Mutating an antibody Fv against a HicB family antitoxin

The target is a type II toxin-antitoxin system HicB family antitoxin from Hyphomicrobiales, possibly a single domain of it: MRHFLAILEDAGPNHAVGVWFPDVPGCFSAGDTFDEALVNAREALASHLALLRSEGAALPSPRTIEELKRDSEVAGELKDYIVAAVDYDEAAISEAAE

The starting Fv: VH: QVQLQQSGAELVRPGTSVKISCKASGYTFTNYTMGWVKQRPGHGLEWIGDIYPGKGSTNYNEKFKGKATLTADTSSSTAYMQLSSLTSEDSAVYFCATLTTTGDYWGQGTTLTVSS VL: DIQMTQSSSSFSVSLGDRTTITCKASEDVDYDVAWFQQKPGNAPRLLISGASYLQTGVPSRFSGSGSGKDYTLSITSLQTEDVATYYCQQYDSLPWTFGGGTKLEIK

Predicted structure:
């Protein structure tokens, strides 16, 4: 089981929690709570990777937290927001793409 | 294997502009931020800024705003840095660099000489 | 901007000796320190990130340590190929900044 790191952006108690993936451009999700946002993020990640595979695109490779800290595009968000590891099943992604 | 191939040395006159290229291969260019670093003898290394080619978003060291402009051409996997209004203080070696999942990679450097 | 200070610009050391290079930040950088090696005519090479995480392919005689504002790079059993200039870098807050460098020379 592999994972991508996700940024969970909480805009306050009356706003959805947004989720994006530094290493999976274009993959987003949201939820009314952190738990809901994480559940939705897992589904969004799996669907996005399956789409990339079905299009013959190379799948992105995840970076570690230490590698992301050295990326100025991401470093500020890593300090400001909650970071979560979102698992995906590489074998299931390959099957879905068929 | 990851490679960053920079354009060749430049000898230019003060007040002109120059555009240095950094062609990437061996990884997905749009997924990783490309940074630029200046090195002058006796002044060490300075971070100029970086560009995320997937969005075209940039971060600049305030010291280089107005001096450096970072762009990327995703179709050719090439990052560019334009330096404007050149003075002798811009004479340096310039490096592009990126951090991928397999490591930290640097171009070979481009020497810029600004001389009247 | 966070300043990174390497108090020694050069060291003369004997082969096989242990050497330490120091780097002091003007503010707490919370382990967000990298160390680079650069030989003449070459680009810098990342040796250590996160103050102490040795990069793949870097000999184990290199190590890093430190906390807060004070960081060190250590080289045990110095080899001829370790003759180079060493730079620290902080990546705790933008702009990223480098130390002035420390050149190692053989006695």

The site combines helical residues (E66, E67, K69, R70, A75, K79) with loop residues, chiefly S61, R63 and D71 to E73. It is rich in both charges, with acids and bases side by side. Binder residues are marked VH or VL and numbered sequentially along each chain, and unmarked residues belong to the target.

The structures are computed, as is every judgment of whether a mutation raises, lowers or preserves binding; nothing is measured. Each candidate is compared with the parent, meaning the best design so far.

Candidate 1. VH T33N/VH L99F/VL G50I appears in the model to compromise binding severely. In the parent, VH T33 hydrogen bonds to D71, VH L99 rests against E67 and R70, and VL G50 grazes E66. The candidate has no reliable pose to compare. All three replacements are larger, so crowding is plausible, but none can be singled out. The starting design remains the parent.

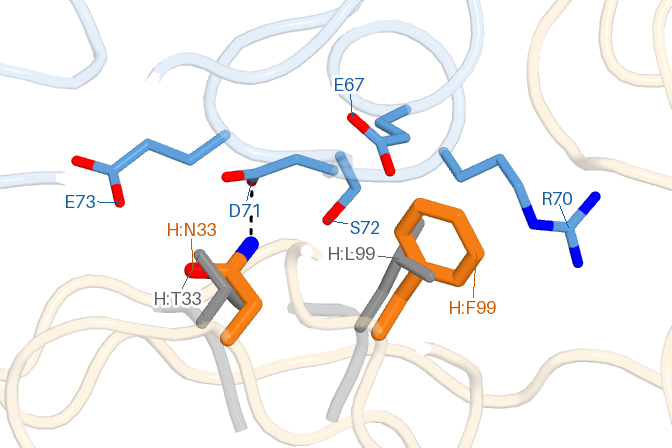
VH T33N and VH L99F near E67, R70 and D71, with old side chains in gray, new ones in orange and target residues in blue. Throughout, dashed lines are the polar contacts of just the one model drawn; only those that persist from model to model count as bonds in the text.

Candidate 2. With VH D50S/VL D92Y, the predicted hold on the target tightens greatly. VH S50 keeps the hydrogen bond to S72 without burying a charge there. VL Y92 keeps the backbone hydrogen bond to K79 and trades a salt bridge for packing, which suits a ring beside the long lysine chain. New salt bridges join VL D32 to K79 and VH D104 to R70, while S72 loses a hydrogen bond from VH N59 and packing from VL L94. Shedding two acids near an already acidic stretch may help, though the credit cannot be divided. Both mutations carry forward.

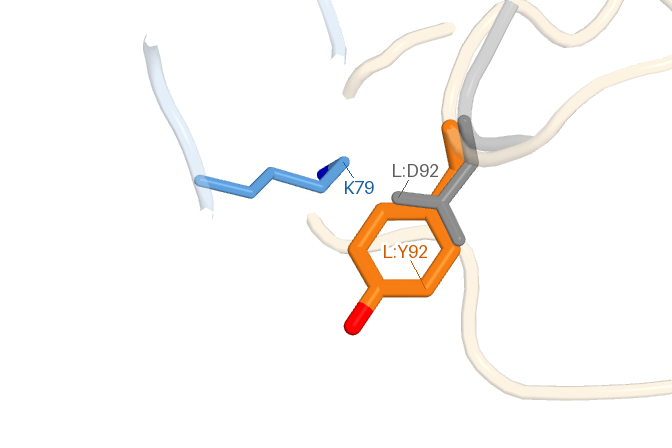
VL D92Y beside target K79.

Candidate 3. The predicted outcome of VL D32A is a large loss of binding. Although the aspartate in CDR-L1 sits close to the like-charged E66, it forms salt bridges with both K69 and K79. Alanine can make neither, and the Fv no longer settles into a dependable pose. This particular parent seems to rely on those bridges, and it is kept.

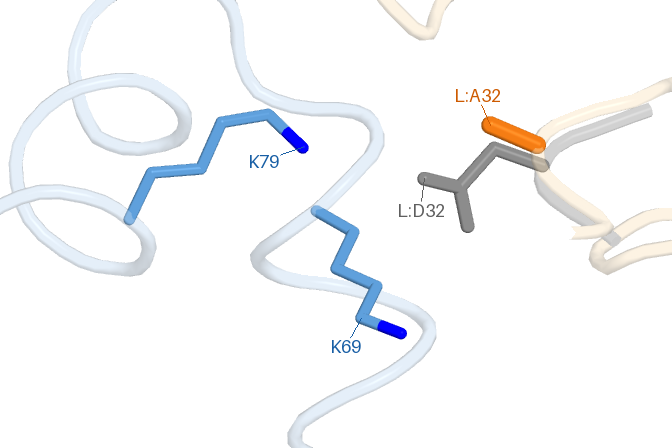
VL D32A, placed on the parent's pose, with K69 and K79.

Candidate 4. The VH Y52H/VH D104N/VL G50S combination reduces predicted affinity. VH H52 still lies against E73, but VH N104 gives up the salt bridge to R70. VL S50 gains a hydrogen bond to E66, VH N59 gains one to E73, and VL S49 replaces VL L46 in packing against R70. The VL D32 bridge to K79 and the VL Y53 contact with E66 both disappear. The new hydrogen bonds apparently do not cover these losses, and the parent stays.

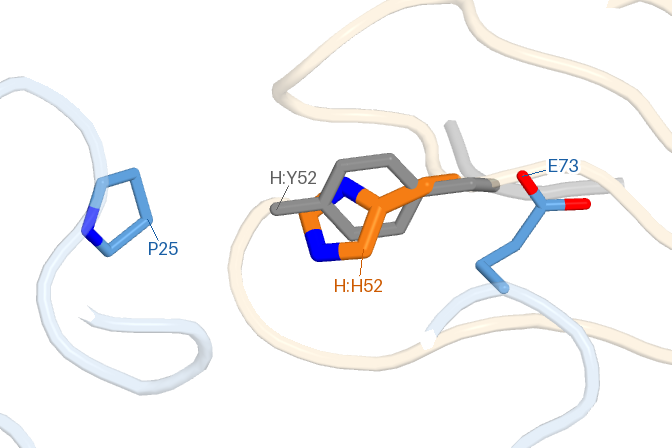
VH Y52H with target P25 and E73.

Candidate 5. By the calculation, VH Y52V/VL Y91N weakens binding. Valine still touches E73, with less surface to offer. VL Y91 lies across K69 and R70, whereas asparagine makes just a hydrogen bond to the K69 backbone. VH N59 reaches E73 and VL L94 returns to S72, but VL D32 loses K79. Giving up two aromatic rings is a likely cost, and neither mutation is kept.

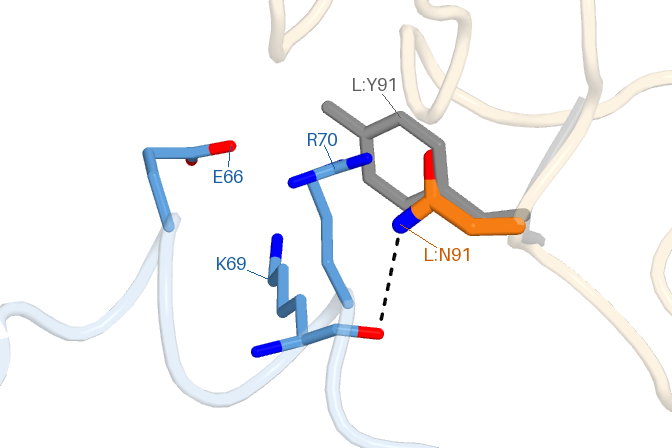
VL Y91N among E66, K69 and R70.

Candidate 6. With VH T101E/VL S49G, the modelled grip on the target is essentially unchanged. The glutamate keeps the threonine's contact with S61 but loses R63, forming no salt bridge despite the opposite charge. The VH L99 backbone picks up a hydrogen bond to R63 instead. VL S49 only brushes R70, so glycine has little to lose. These small trades seem to cancel, and the parent is retained.

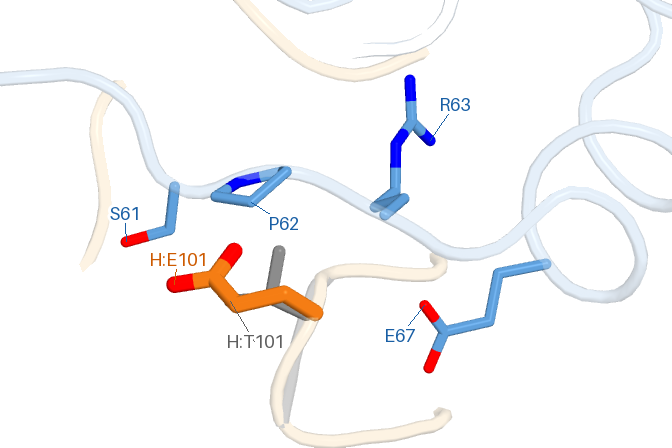
VH T101E next to S61, P62, R63 and E67.

Candidate 7. The computed outcome of VH Y32K/VL Y53S is a loss of binding. VH Y32 packs against R63, a good partner for an aromatic face, while lysine puts a positive charge beside that arginine. VL S53 does not maintain the tyrosine's contact with E66, and the bridge from VL D32 to K79 also goes. Repulsion and lost packing could both contribute. The parent stands.

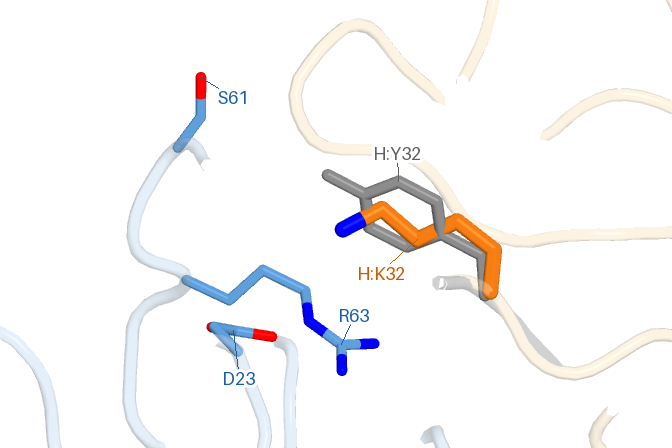
VH Y32K with target D23, S61 and R63.

Candidate 8. The VH Y52H/VH L99K/VL W96E combination sharply reduces expected affinity. In the parent these positions contact E73, E67 and the S72/A75 pair, respectively. No trustworthy pose emerges for the candidate. Lysine would bring positive charge near R70, and glutamate would replace a broad ring with a charge against two small, neutral residues. Either could be disruptive, and the set is dropped.

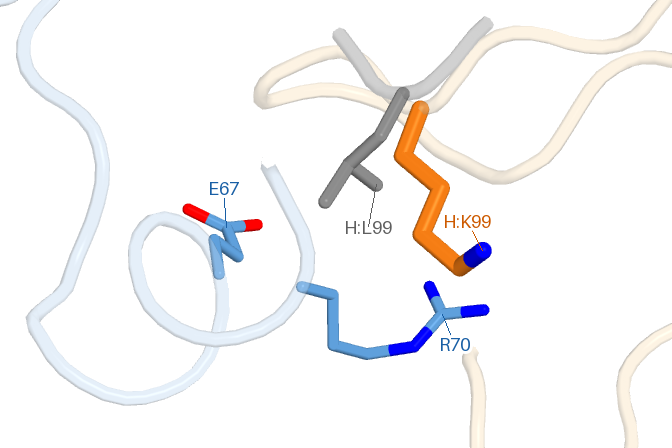
VH L99K, overlaid on the parent's pose, near E67 and R70.

Candidate 9. In the model, VH S57F/VL D32I/VL L94I compromises binding badly. Phenylalanine cannot supply the VH S57 hydrogen bond to E73, and isoleucine cannot replace the VL D32 bridges to K69 and K79. VL L94 has only a glancing contact with S72. The pose becomes uncertain, and since candidate 3 shows this parent's sensitivity at VL 32, that mutation may be explanation enough. Nothing carries forward.

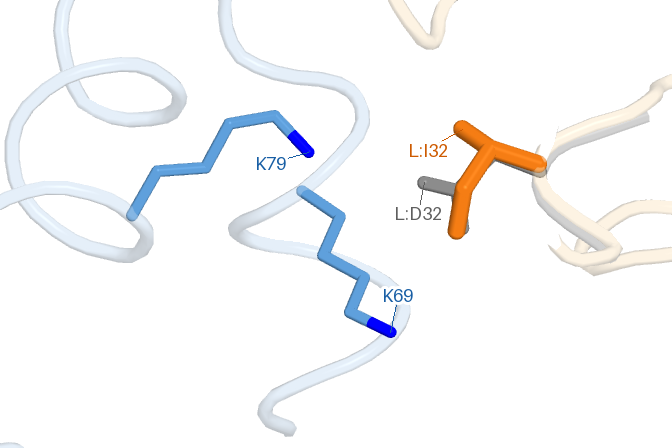
VL D32I, set on the parent's pose, with K69 and K79.

Candidate 10. With VH D104N/VL Y53F/VL Y92D, the predicted hold loosens. VH N104 loses the bridge to R70, and VL F53 makes no lasting contact with E66. VL D92 keeps the backbone hydrogen bond and restores the original salt bridge to K79, but VL D32 loses its own, so that lysine merely changes partners and forfeits the ring. This fits a preference for tyrosine at VL 92 without isolating it. The parent is unchanged.

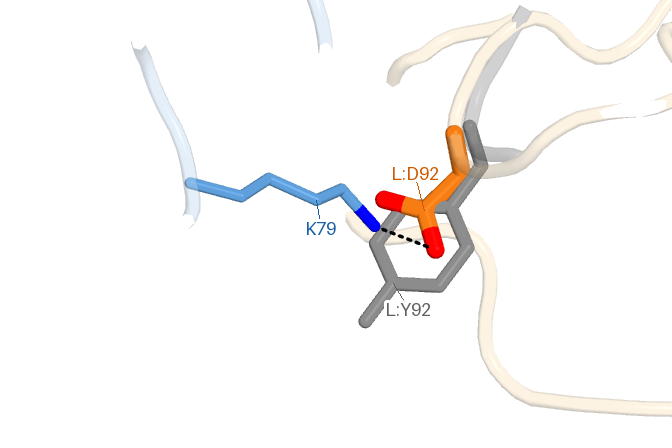
VL Y92D beside target K79.

Candidate 11. The modelled outcome of VH L99P/VL Y91D is weaker binding. Proline leaves E67 and only skims R63. VL D91 packs against R70 and forms a salt bridge with it, but no longer covers K69. VL Q89 adds a hydrogen bond to R70 and VL L94 packs against S72, while VL D32 again loses K79. The extra polar contacts seem not to repay the lost packing, and proline may also constrain CDR-H3. The parent stays.

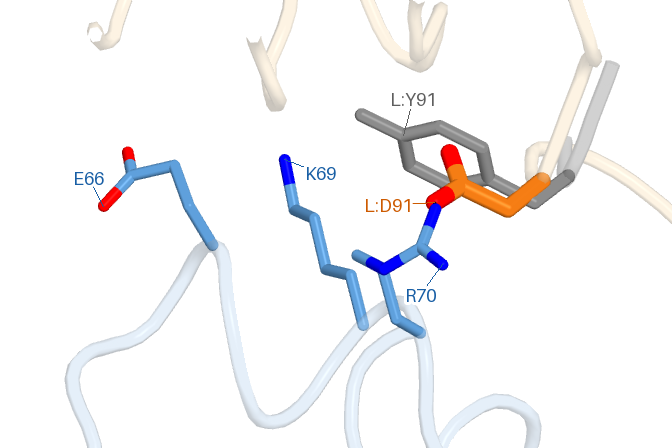
VL Y91D among E66, K69 and R70.

Candidate 12. The VH L99D/VL D32A/VL G50S combination enhances predicted affinity. VH D99 exchanges packing on E67 for a salt bridge to R70, and VL S50 hydrogen bonds to E66. VL A32 gives up both lysine bridges but also removes the acid next to E66. Packing by VH T101 on S61 and VL Y53 on E66 is lost. VL D32A is very costly alone, so its partners presumably compensate, perhaps by anchoring the Fv at R70 and E66 instead. All three mutations enter the new parent.

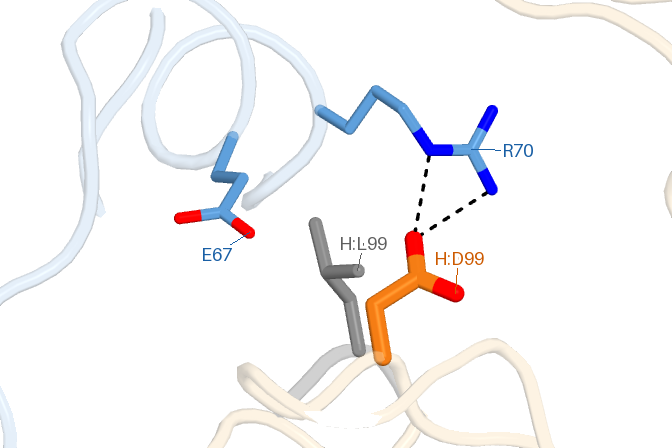
VH L99D near E67 and R70.

Candidate 13. Computationally, VH S50R/VH Y52P appears to damage binding heavily. The parent's serine hydrogen bonds to S72 and its tyrosine lies against E73, whereas the candidate finds no convincing pose. Arginine may be too long for the space beside S72, and proline removes the aromatic ring and could reshape CDR-H2. Both are discarded.

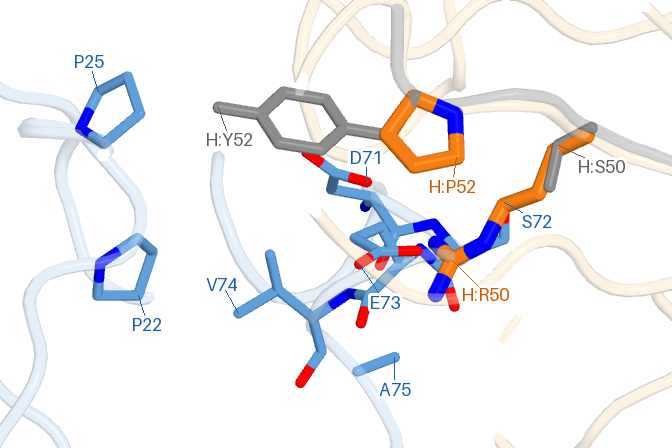
VH S50R and VH Y52P, placed on the parent's pose, by D71, S72, E73 and A75.

Candidate 14. With VH D104N, the computed hold on the target tightens. The salt bridge to R70 dwindles to a light touch, and VL L46 stops packing on that arginine, so the contacts alone do not explain the gain. One possibility is that, with VH D99 now pairing with R70, a second acid is redundant and costly to bury. Candidates 4 and 10 contain this mutation too, but with other changes and without VH D99. Here it carries forward.

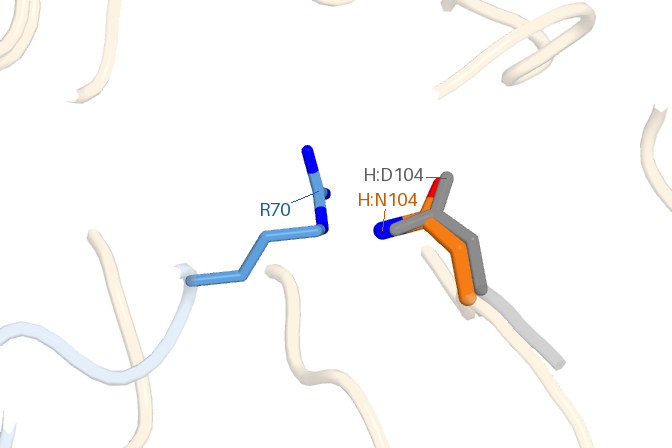
VH D104N beside target R70.

Candidate 15. The predicted outcome of VL Y91D/VL L94A is a large loss of binding, with no well-defined pose. VL L94 hardly contacts S72, whereas VL Y91 covers both K69 and R70, making the tyrosine the likelier cause. The aspartate might also compete with VH D99 for R70. The parent is kept.

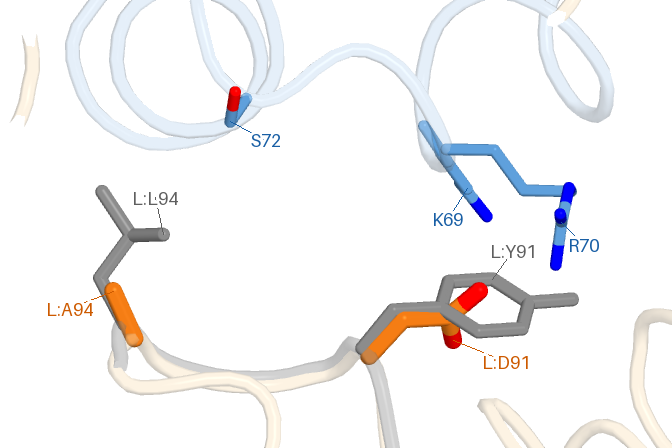
VL Y91D and VL L94A, overlaid on the parent's pose, with K69, R70 and S72.

The best design is candidate 14, which carries VH D50S/L99D/D104N and VL D32A/G50S/D92Y. It is predicted to bind far better than the starting Fv, with a confidently modelled interface.

Its sequence: VH: QVQLQQSGAELVRPGTSVKISCKASGYTFTNYTMGWVKQRPGHGLEWIGSIYPGKGSTNYNEKFKGKATLTADTSSSTAYMQLSSLTSEDSAVYFCATDTTTGNYWGQGTTLTVSS VL: DIQMTQSSSSFSVSLGDRTTITCKASEDVDYAVAWFQQKPGNAPRLLISSASYLQTGVPSRFSGSGSGKDYTLSITSLQTEDVATYYCQQYYSLPWTFGGGTKLEIK

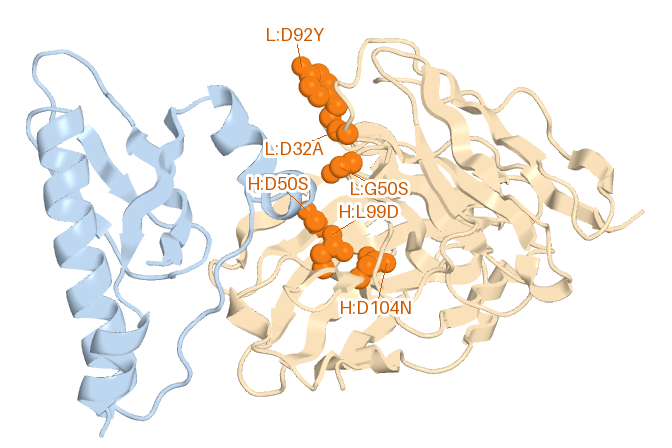
The whole final complex, with the target in pale blue, the binder in pale orange and side chains that differ from the start as orange spheres.

For this target, the predictions favor aromatic rings against the long charged side chains: VH Y32 on R63, VH Y52 on E73, VL Y91 on K69 and R70, and VL Y92 on K79. VL W96 covers S72 and A75, with VH W47 also against S72. Small, neutral hydrogen bonders suit the polar groups: VH T33 for D71, VH S50 and VH N59 for S72, VH S57 for E73 and VL S50 for E66. R70 appears best served by one acid, VH D99, with a neutral asparagine at VH 104.

The predictions argue against replacing the rings at VH 52 or VL 91, putting lysine near R63 or R70, and adding bulk at VH 50 or VH 57, though these lessons all come from combined mutations. They also warn against removing the VL D32 bridges to K69 and K79 without compensation, since the value of a salt bridge here seems to depend on what else holds the interface.